The binder covers a mostly helical surface on a DUF4250 domain-containing protein from Agarivorans. Leucine, isoleucine, methionine and aromatic side chains make up much of this surface, with polar and charged residues set among them. The binder is an antibody Fv, a pair of heavy and light variable domains.

Target sequence: MLDQQRVQQMDINILVSIVNMQIRNEFSSFTELCRFYELNQSQLSQRLASAGYQLQAKQQQFTAA

Starting Fv: VH: QVQLVQSGAEVKKPGASVKVSCKAFGYTSTRYNIHWVRQAPGQGLEWVGWIKIDDGRTNYAQKFQGRVTMTRDTSISTAYMELSRLRSDDTAVYYCARFDLLLASFDIWGQGTMVTVSS VL: DIQMTQSPSSVSASVGDRVTIACRASESISVLLNWYQQRPGKAPQLLIYAASFLQSGVPSRFSGSGSGTDFTLTINSLQPEDFATYYCQQVEYLPYTFGGGTKLEIK

Predicted starting complex, target first:
Amino acid sequence: MLDQQRVQQMDINILVSIVNMQIRNEFSSFTELCRFYELNQSQLSQRLASAGYQLQAKQQQFTAA
Amino acid sequence: QVQLVQSGAEVKKPGASVKVSCKAFGYTSTRYNIHWVRQAPGQGLEWVGWIKIDDGRTNYAQKFQGRVTMTRDTSISTAYMELSRLRSDDTAVYYCARFDLLLASFDIWGQGTMVTVSS
Amino acid sequence: DIQMTQSPSSVSASVGDRVTIACRASESISVLLNWYQQRPGKAPQLLIYAASFLQSGVPSRFSGSGSGTDFTLTINSLQPEDFATYYCQQVEYLPYTFGGGTKLEIK
């Protein structure tokens, strides 16, 4: 089980790198990654958005807007 | 405690196959991917591939395509790696390892399974 | 595939010494580099993840640094239990690849 506390404490720029790497290497979408680890997708997306990262739907990668 | 326990050592002849098991304890196995890494005697570490425990999808290093098959049995929290058409340079310790998302790393390793291929 | 070049391949040192091990990636891996310790006859154990973060239970004498292509592991004030082989690993791109290892031996 992925720890919600660990997600919230991680440096946001490192978190986005890990999320993007996981989508690229071990999943096919952000939705699949969140479902697999039982992460709150809206909360995680909003946290990344607050740091300026938006999901590019075609690539399934977060980029700085 | 969280651990991965692997099947025992194997001695095989060239051309045979070997199937190594990796049983998960202390965590929900369907919530993680299992990776396989091997180490020839006195050598470094080599990634073989991963299996997604919940749905059985796999990704193999190109070097092993066509010779490796990874499977799992979720009812007993066990992953398997089968390597076919064995040759002497397949002699190695084979490890299973759990990949942790936030660590982006192998945080739990099995104890290793020595596979010896000799005539 | 991303090649990970580790140096030195071996080093002899004494208890109390400071040792630095280098790892270079053939292309940028941002900070997605891990360090593992492997004692003889044992499985590798995670020391450092994301280039610089210590795994739980790892002594503070271990530290990591770097980003992009150049990374280091530093062990301050070596202890007898630190004599082992150390591997770096990149996880930015499949296949995940390891450095060739650095064997740390007691002098």

Every structure and outcome here is a computer prediction, and none has been tested in the lab. Each step makes one or more swaps in the running best and is compared with it. Numbering is sequential along each chain, with no antibody scheme. Binder residues are marked heavy or light, and unmarked residues belong to the target.

## Step 1: Heavy 31 and light 93

What does heavy p.Arg31Lys / light p.Tyr93Gln do in CDR-H1 and CDR-L3?

Result: Predicted affinity decreases, so the starting design stays. Heavy Lys31 keeps the salt bridge to Glu38 but lacks arginine's packing against it, while light Gln93 gives up tyrosine's contact with Arg24 and only grazes Asn25. Lost packing at either site could be responsible.

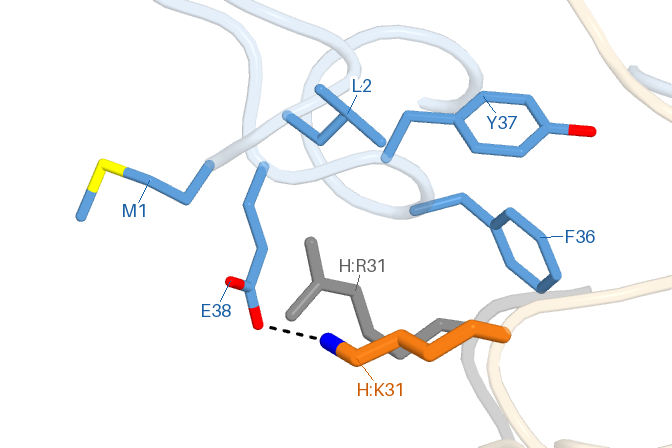
Heavy p.Arg31Lys near Phe36, Tyr37 and Glu38, with the old side chain gray, the new one orange and target residues blue. In every panel, a dashed line is a polar contact in that particular model; only those that persist from model to model count as bonds in the text.

## Step 2: Three basic residues

How does heavy p.Arg31Ile / p.Lys52Asp / p.Arg57Lys fare across CDR-H1 and CDR-H2?

Result: It is computed to be strongly unfavorable and is dropped. Originally, heavy Arg31 pairs with Glu38, heavy Arg57 pairs with Glu32, and heavy Lys52 hydrogen-bonds to the Glu26 backbone. Removing positive charge beside this acidic patch plausibly hurts, but the variant cannot be placed reliably, so its contacts are unknown.

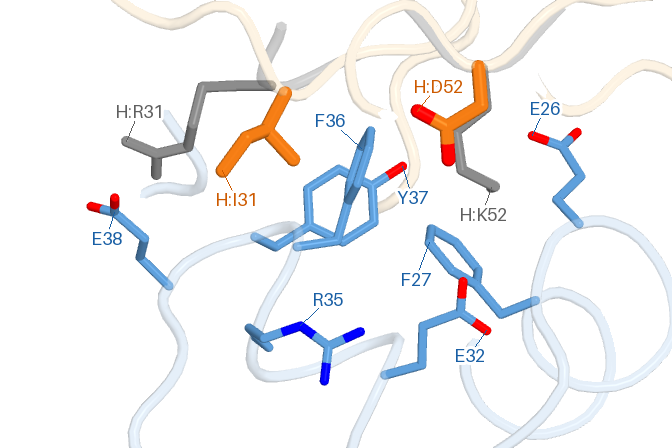
Heavy p.Arg31Ile / p.Lys52Asp laid onto the earlier design's pose, near Glu26, Glu32 and Glu38.

## Step 3: Heavy 52 and 102

What happens with heavy p.Lys52Trp / p.Leu102Asp?

Result: Predicted affinity decreases sharply, and neither swap stays. In CDR-H3, heavy Asp102 gains a salt bridge to Arg6 but loses leucine's contacts with Val7 and Met10. Heavy Trp52 contacts Glu26 and Phe36 but not Phe27, and heavy His35 and Trp50 each lose a hydrogen bond. The new charge pair apparently cannot cover these losses.

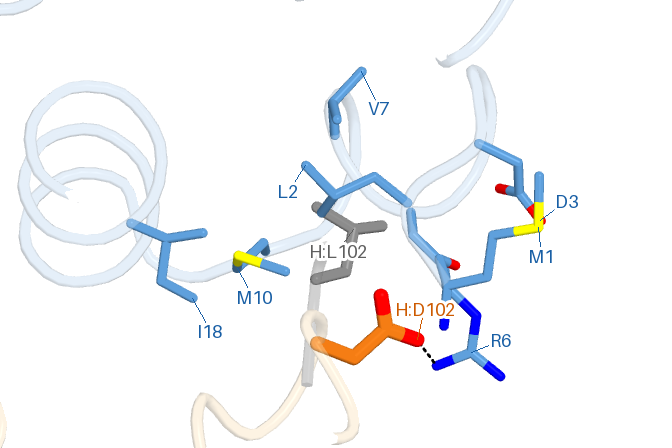
Heavy p.Leu102Asp beside Arg6, Val7 and Met10.

## Step 4: Both CDR3 loops

What follows from heavy p.Leu102Gln / light p.Tyr96Gly?

Result: The pair is predicted to weaken binding greatly and is discarded. Glycine cannot replace light Tyr96's packing against Asn25 or its hydrogen bond to Glu26, and heavy Gln102 only brushes Arg6 and Met10. The pose shifts and heavy Arg31 loses Glu38, suggesting that one or both original side chains help seat the whole Fv.

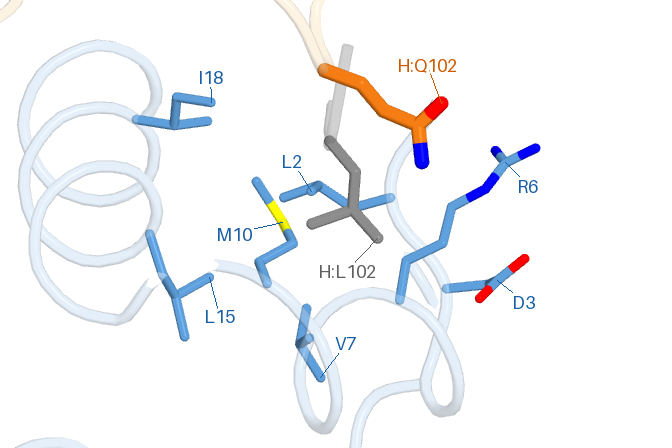
Heavy p.Leu102Gln near Arg6, Met10 and Ile18.

## Step 5: Heavy 52 and 102, light 94

How does the target respond to heavy p.Lys52Glu / heavy p.Leu102Tyr / light p.Leu94Ile?

Result: This set is computed to be unfavorable, leaving the start in place. Heavy Tyr102 adds hydrogen bonds to the backbone of Met1 and Asp3, and light Ile94 still meets Asn25. Heavy Glu52, however, loses Phe27 and the Glu26 backbone bond. A carboxylate cannot donate that bond and may be repelled by nearby acids.

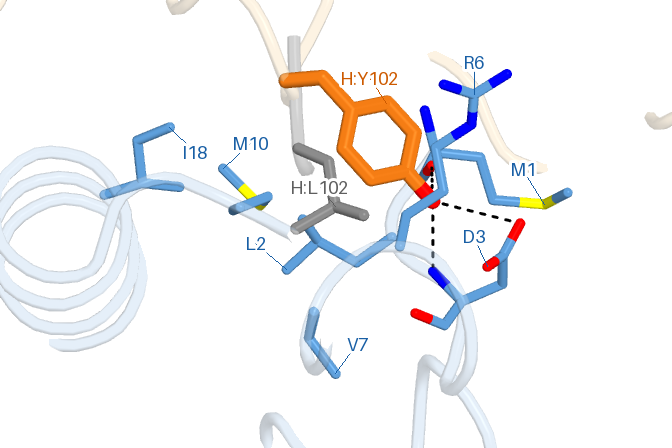
Heavy p.Leu102Tyr with Met1, Asp3, Arg6 and Met10.

## Step 6: Heavy 52 and 101, light 53

What does heavy p.Lys52Arg / heavy p.Leu101Phe / light p.Phe53Leu change?

Result: Predicted affinity increases, and all three swaps enter the running best. Heavy Arg52 keeps lysine's contacts and adds a salt bridge to Glu32. Heavy Phe101 retains Ile18, Gln22 and Tyr37, while its larger ring also reaches Leu33 and Leu39. Together these gains seem to outweigh a fainter contact from light Leu53 to Ile14 and the loss of heavy Asp100's salt bridge to Arg6.

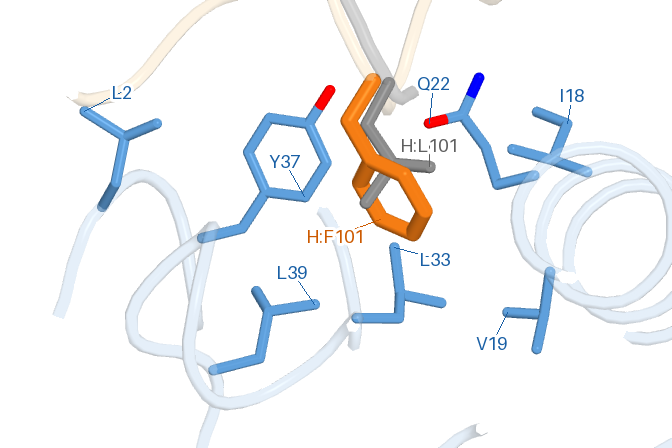
Heavy p.Leu101Phe among Ile18, Gln22, Leu33, Tyr37 and Leu39.

## Step 7: Heavy 52 and 101

Where does heavy p.Arg52Lys / p.Phe101Ile lead?

Result: It is predicted to weaken binding and is set aside. Heavy Lys52 loses the Glu32 salt bridge and the Phe36 contact, while heavy Ile101 no longer reaches Ile18 or Leu39. This suggests that reach matters, though the two effects cannot be separated.

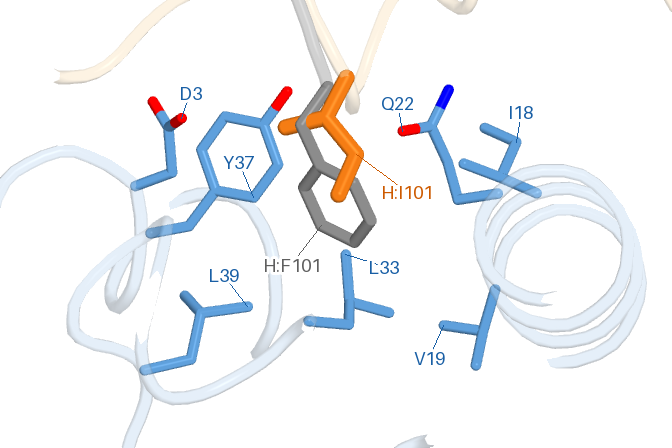
Heavy p.Phe101Ile near Ile18, Gln22, Tyr37 and Leu39.

## Step 8: Light 32

What does light p.Leu32Asn do on its own in CDR-L1?

Result: Predicted affinity decreases, so leucine stays. Light Leu32 rests against Ser17 and Met21, whereas asparagine hydrogen-bonds to Ser17 and lets go of Met21. Light Ser30 also bonds to Ser17, and light Val91 picks up Met21 as heavy Phe99 loses it. Nonpolar cover here appears to be worth more than the added hydrogen bonds.

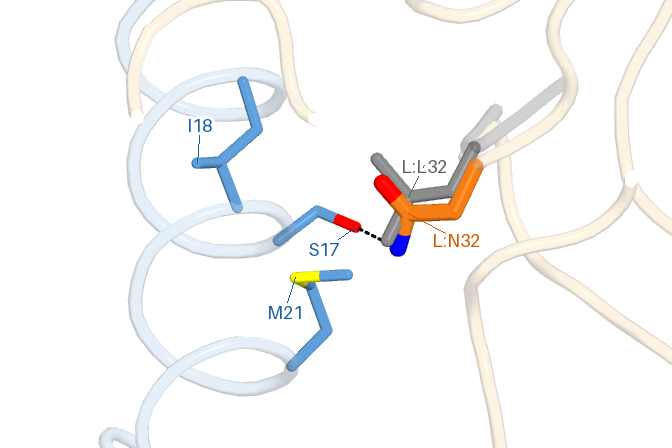
Light p.Leu32Asn beside Ser17, Ile18 and Met21.

## Step 9: Heavy 103

Does heavy p.Leu103Thr in CDR-H3 make a difference?

Result: The swap is computed to be favorable and joins the running best. Neither side chain makes lasting contact with the target. Elsewhere, heavy Arg52 gains packing against Glu32 and loses its bond to the Glu26 backbone. The contacts do not explain the improvement.

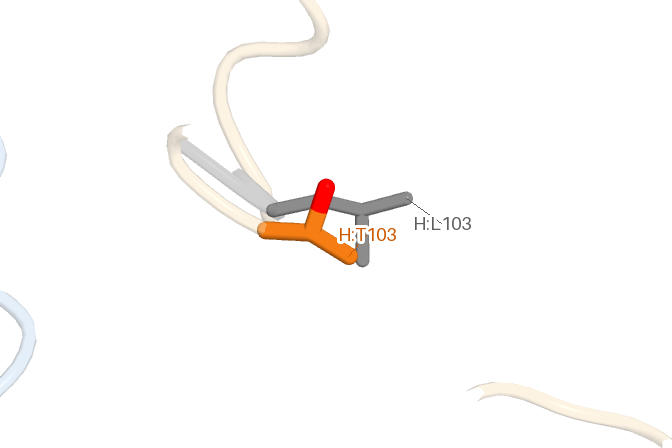
Heavy p.Leu103Thr, with no target residue close enough to draw.

## Step 10: Heavy 57 and 101, light 93

What comes of heavy p.Arg57Ser / heavy p.Phe101Trp / light p.Tyr93Arg?

Result: Predicted affinity decreases steeply, and the set is dropped. Heavy Ser57 loses the salt bridge to Glu32, and light Arg93 loses tyrosine's contact with Arg24. Heavy Trp101 still packs widely, exchanging Leu2 and Leu15, which phenylalanine now touches, for Val7 and Leu39. Heavy Arg31 also loses contacts, so the cost may be spread over several sites.

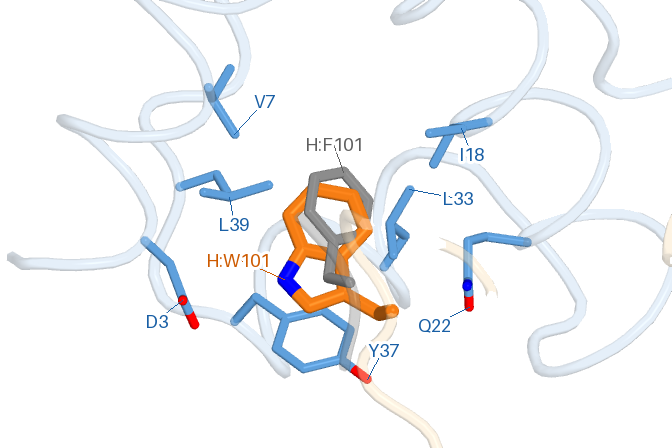
Heavy p.Phe101Trp among Val7, Ile18, Gln22, Tyr37 and Leu39.

## Step 11: Heavy 31 and 101

How does heavy p.Arg31Lys / p.Phe101Ile compare?

Result: The pair is computed to be highly unfavorable and is not kept. Heavy Lys31 holds the Glu38 salt bridge but loses the packing there and a hydrogen bond to the Phe36 backbone. Heavy Ile101 gives up Leu2, Leu15 and Ile18. Preserving charge and hydrophobicity seems insufficient when both side chains shrink.

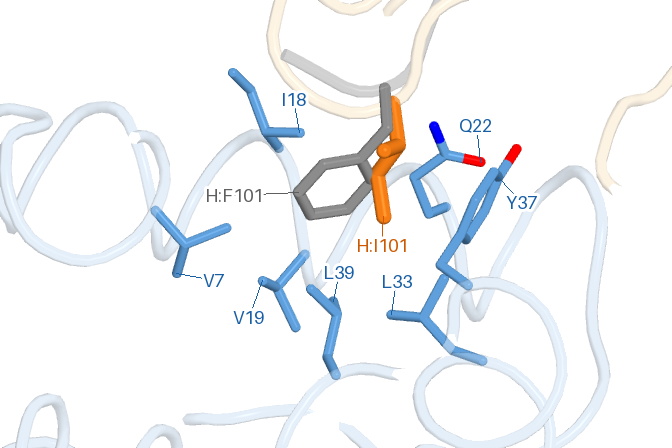
Heavy p.Phe101Ile with Ile18, Gln22, Leu33 and Tyr37.

## Step 12: Heavy 33 and 54

What is the effect of heavy p.Asn33Ile / p.Asp54Leu in CDR-H1 and CDR-H2?

Result: These swaps are predicted to strengthen binding, and both carry forward. Heavy Ile33 trades a hydrogen bond to Glu26 for packing against Glu26, Phe27 and Phe36. Heavy Leu54 touches Phe36 as aspartate did, but without the charge. Heavy Arg31 and Arg52 also gain bonds to the target backbone. The target's two aromatic rings probably prefer nonpolar neighbors, although neither swap is tested alone.

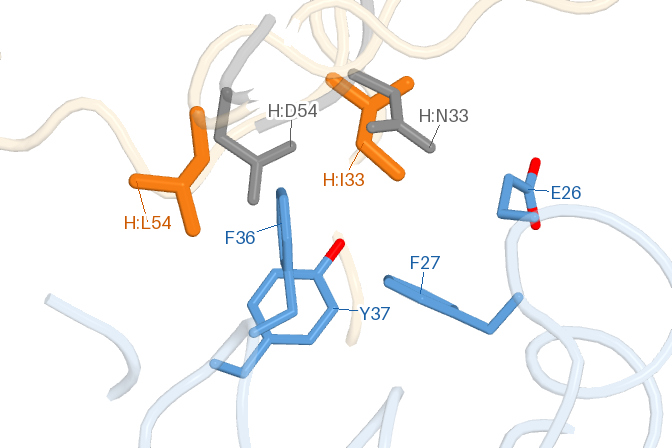
Heavy p.Asn33Ile / p.Asp54Leu beside Glu26, Phe27 and Phe36.

## Step 13: Heavy 101 and light 31

What happens with heavy p.Phe101Thr / light p.Val31Tyr?

Result: Predicted affinity decreases, and the running best stands. Heavy Thr101 makes hydrogen bonds with Gln22 and Tyr37 but abandons Leu2, Leu15, Ile18 and Leu33. Light 31 only skims the target with either side chain, so lost hydrophobic packing is the likelier cause.

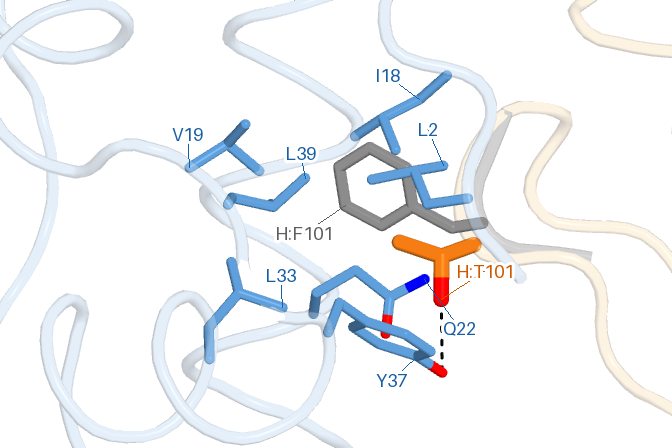
Heavy p.Phe101Thr near Ile18, Gln22, Leu33 and Tyr37.

## Step 14: Heavy 32

What does removing a hydroxyl through heavy p.Tyr32Phe do?

Result: Predicted affinity is essentially unchanged, and tyrosine stays. Both rings make only glancing contact with Phe36, which fits a minor role for this CDR-H1 hydroxyl.

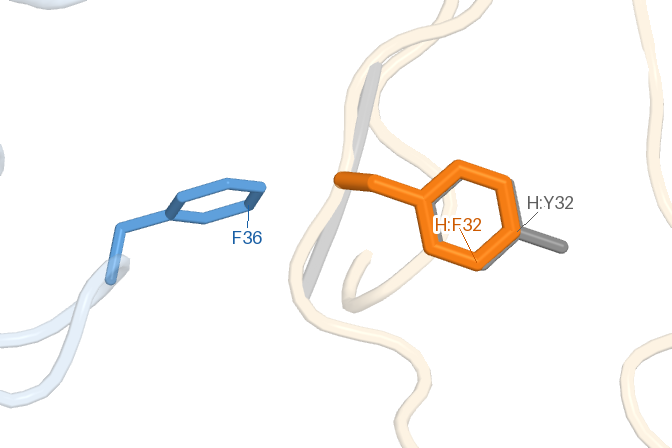
Heavy p.Tyr32Phe beside Phe36.

## Step 15: Heavy 50 and 102

How does heavy p.Trp50Asn / p.Leu102Trp fare?

Result: It is computed to be about neutral and is not adopted. Heavy Asn50 replaces tryptophan's packing and its bond to the Asn25 backbone with a hydrogen bond to Glu26. Heavy Trp102 keeps Arg6, Val7 and Met10, losing Leu2 but adding Asp3 and Leu39. Gains and losses may cancel.

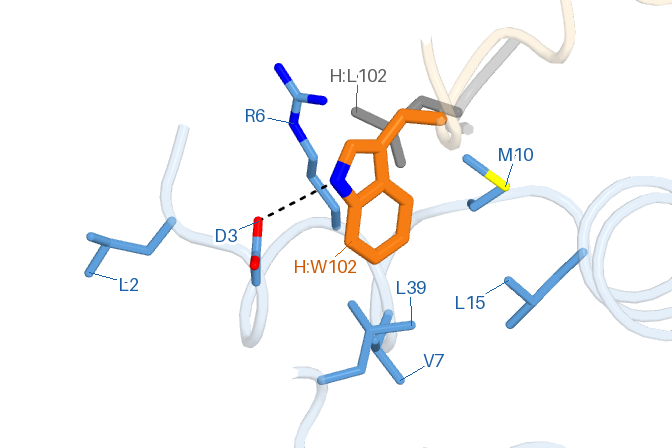
Heavy p.Leu102Trp among Asp3, Arg6, Val7, Met10 and Leu39.

## Step 16: Heavy 99 and 102, light 93

What follows from heavy p.Phe99Val / heavy p.Leu102Val / light p.Tyr93Arg?

Result: Predicted affinity holds roughly level, so the running best remains. Heavy Val99 loses Met21 and Gln22, heavy Val102 keeps only Arg6 and Met10, and light Arg93 leaves Arg24. A salt bridge from heavy Asp100 to Arg6 may compensate, but the contacts do not fully explain this tolerance.

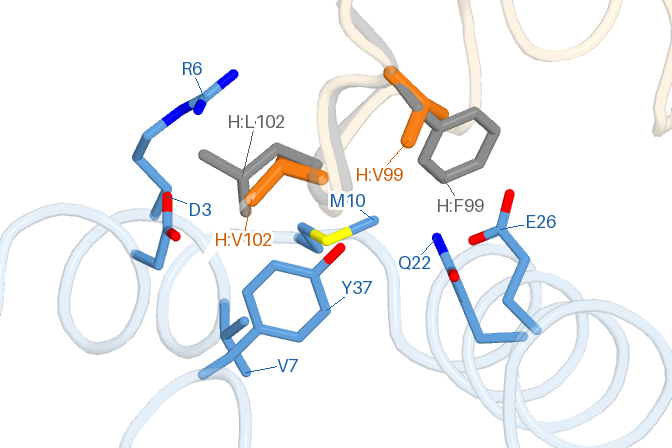
Heavy p.Phe99Val / p.Leu102Val near Arg6, Met10, Gln22 and Glu26.

## Step 17: Heavy 52

What does heavy p.Arg52Gly do alone?

Result: The swap is predicted to weaken binding, and arginine is retained. Glycine gives up the Glu26 backbone bond, the packing against Phe27 and Phe36, and the Glu32 salt bridge. Heavy Arg57 takes over the Glu26 and Phe27 contacts, apparently without making up the difference. This single swap isolates a contribution from heavy Arg52.

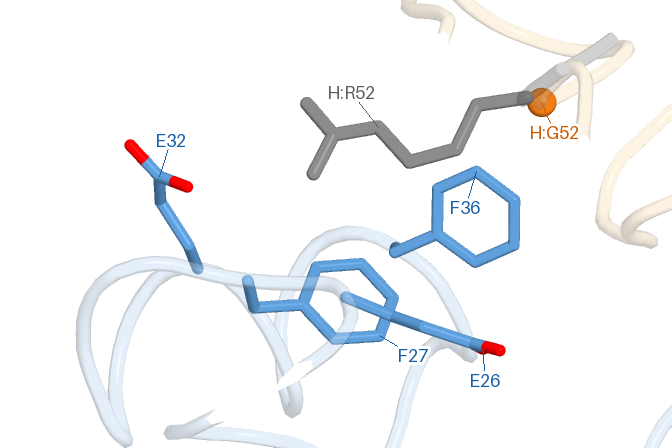
Heavy p.Arg52Gly with Glu26, Phe27, Glu32 and Phe36.

## Step 18: Heavy 33 and 99, light 93

Where does heavy p.Ile33Phe / heavy p.Phe99Ser / light p.Tyr93Arg lead?

Result: Computed affinity is about the same, and the swaps are left out. Heavy Phe33 covers Glu26, Phe27 and Phe36 just as isoleucine does. Heavy Ser99 loses Met21 and Gln22, and light Arg93 again leaves Arg24, suggesting that those contacts are dispensable in this combination.

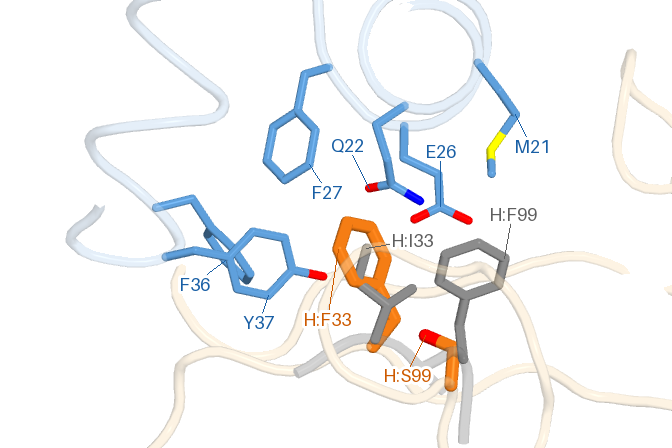
Heavy p.Ile33Phe / p.Phe99Ser near Met21, Gln22, Phe27 and Phe36.

## What the predictions favor

The overall best is the design from step 12, with predicted affinity far above the start and a confidently modelled interface. It carries heavy p.Asn33Ile / p.Lys52Arg / p.Asp54Leu / p.Leu101Phe / p.Leu103Thr and light p.Phe53Leu.

Final Fv: VH: QVQLVQSGAEVKKPGASVKVSCKAFGYTSTRYIIHWVRQAPGQGLEWVGWIRILDGRTNYAQKFQGRVTMTRDTSISTAYMELSRLRSDDTAVYYCARFDFLTASFDIWGQGTMVTVSS VL: DIQMTQSPSSVSASVGDRVTIACRASESISVLLNWYQQRPGKAPQLLIYAASLLQSGVPSRFSGSGSGTDFTLTINSLQPEDFATYYCQQVEYLPYTFGGGTKLEIK

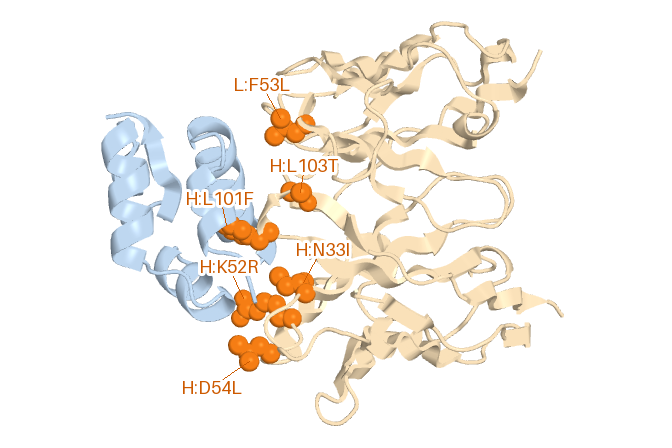
The whole final complex, with the target pale blue, the binder pale orange and side chains that differ from the start as orange spheres.

The predictions favor a hydrophobic CDR-H3, with heavy Phe101 against Ile18, Leu33 and Tyr37 and a nonpolar heavy 102 beside Arg6 and Met10. They also favor nonpolar side chains at heavy 33 and 54 around Phe36, and leucine at light 32 over Met21. Arginine suits heavy 31 and 52, where it combines packing, backbone hydrogen bonds and salt bridges to Glu38 and Glu32. Light Tyr96 appears worth keeping at Asn25 and Glu26, and threonine is preferred to leucine at heavy 103 for reasons that remain unclear. Heavy 32, 50 and 99 look more tolerant.

Because most swaps come in groups, the clearest warnings are against removing the heavy Arg52 side chain and putting asparagine at light 32. More tentatively, the predictions disfavor acids at heavy 52, smaller side chains at heavy 101, aspartate or glutamine at heavy 102, and glycine at light 96.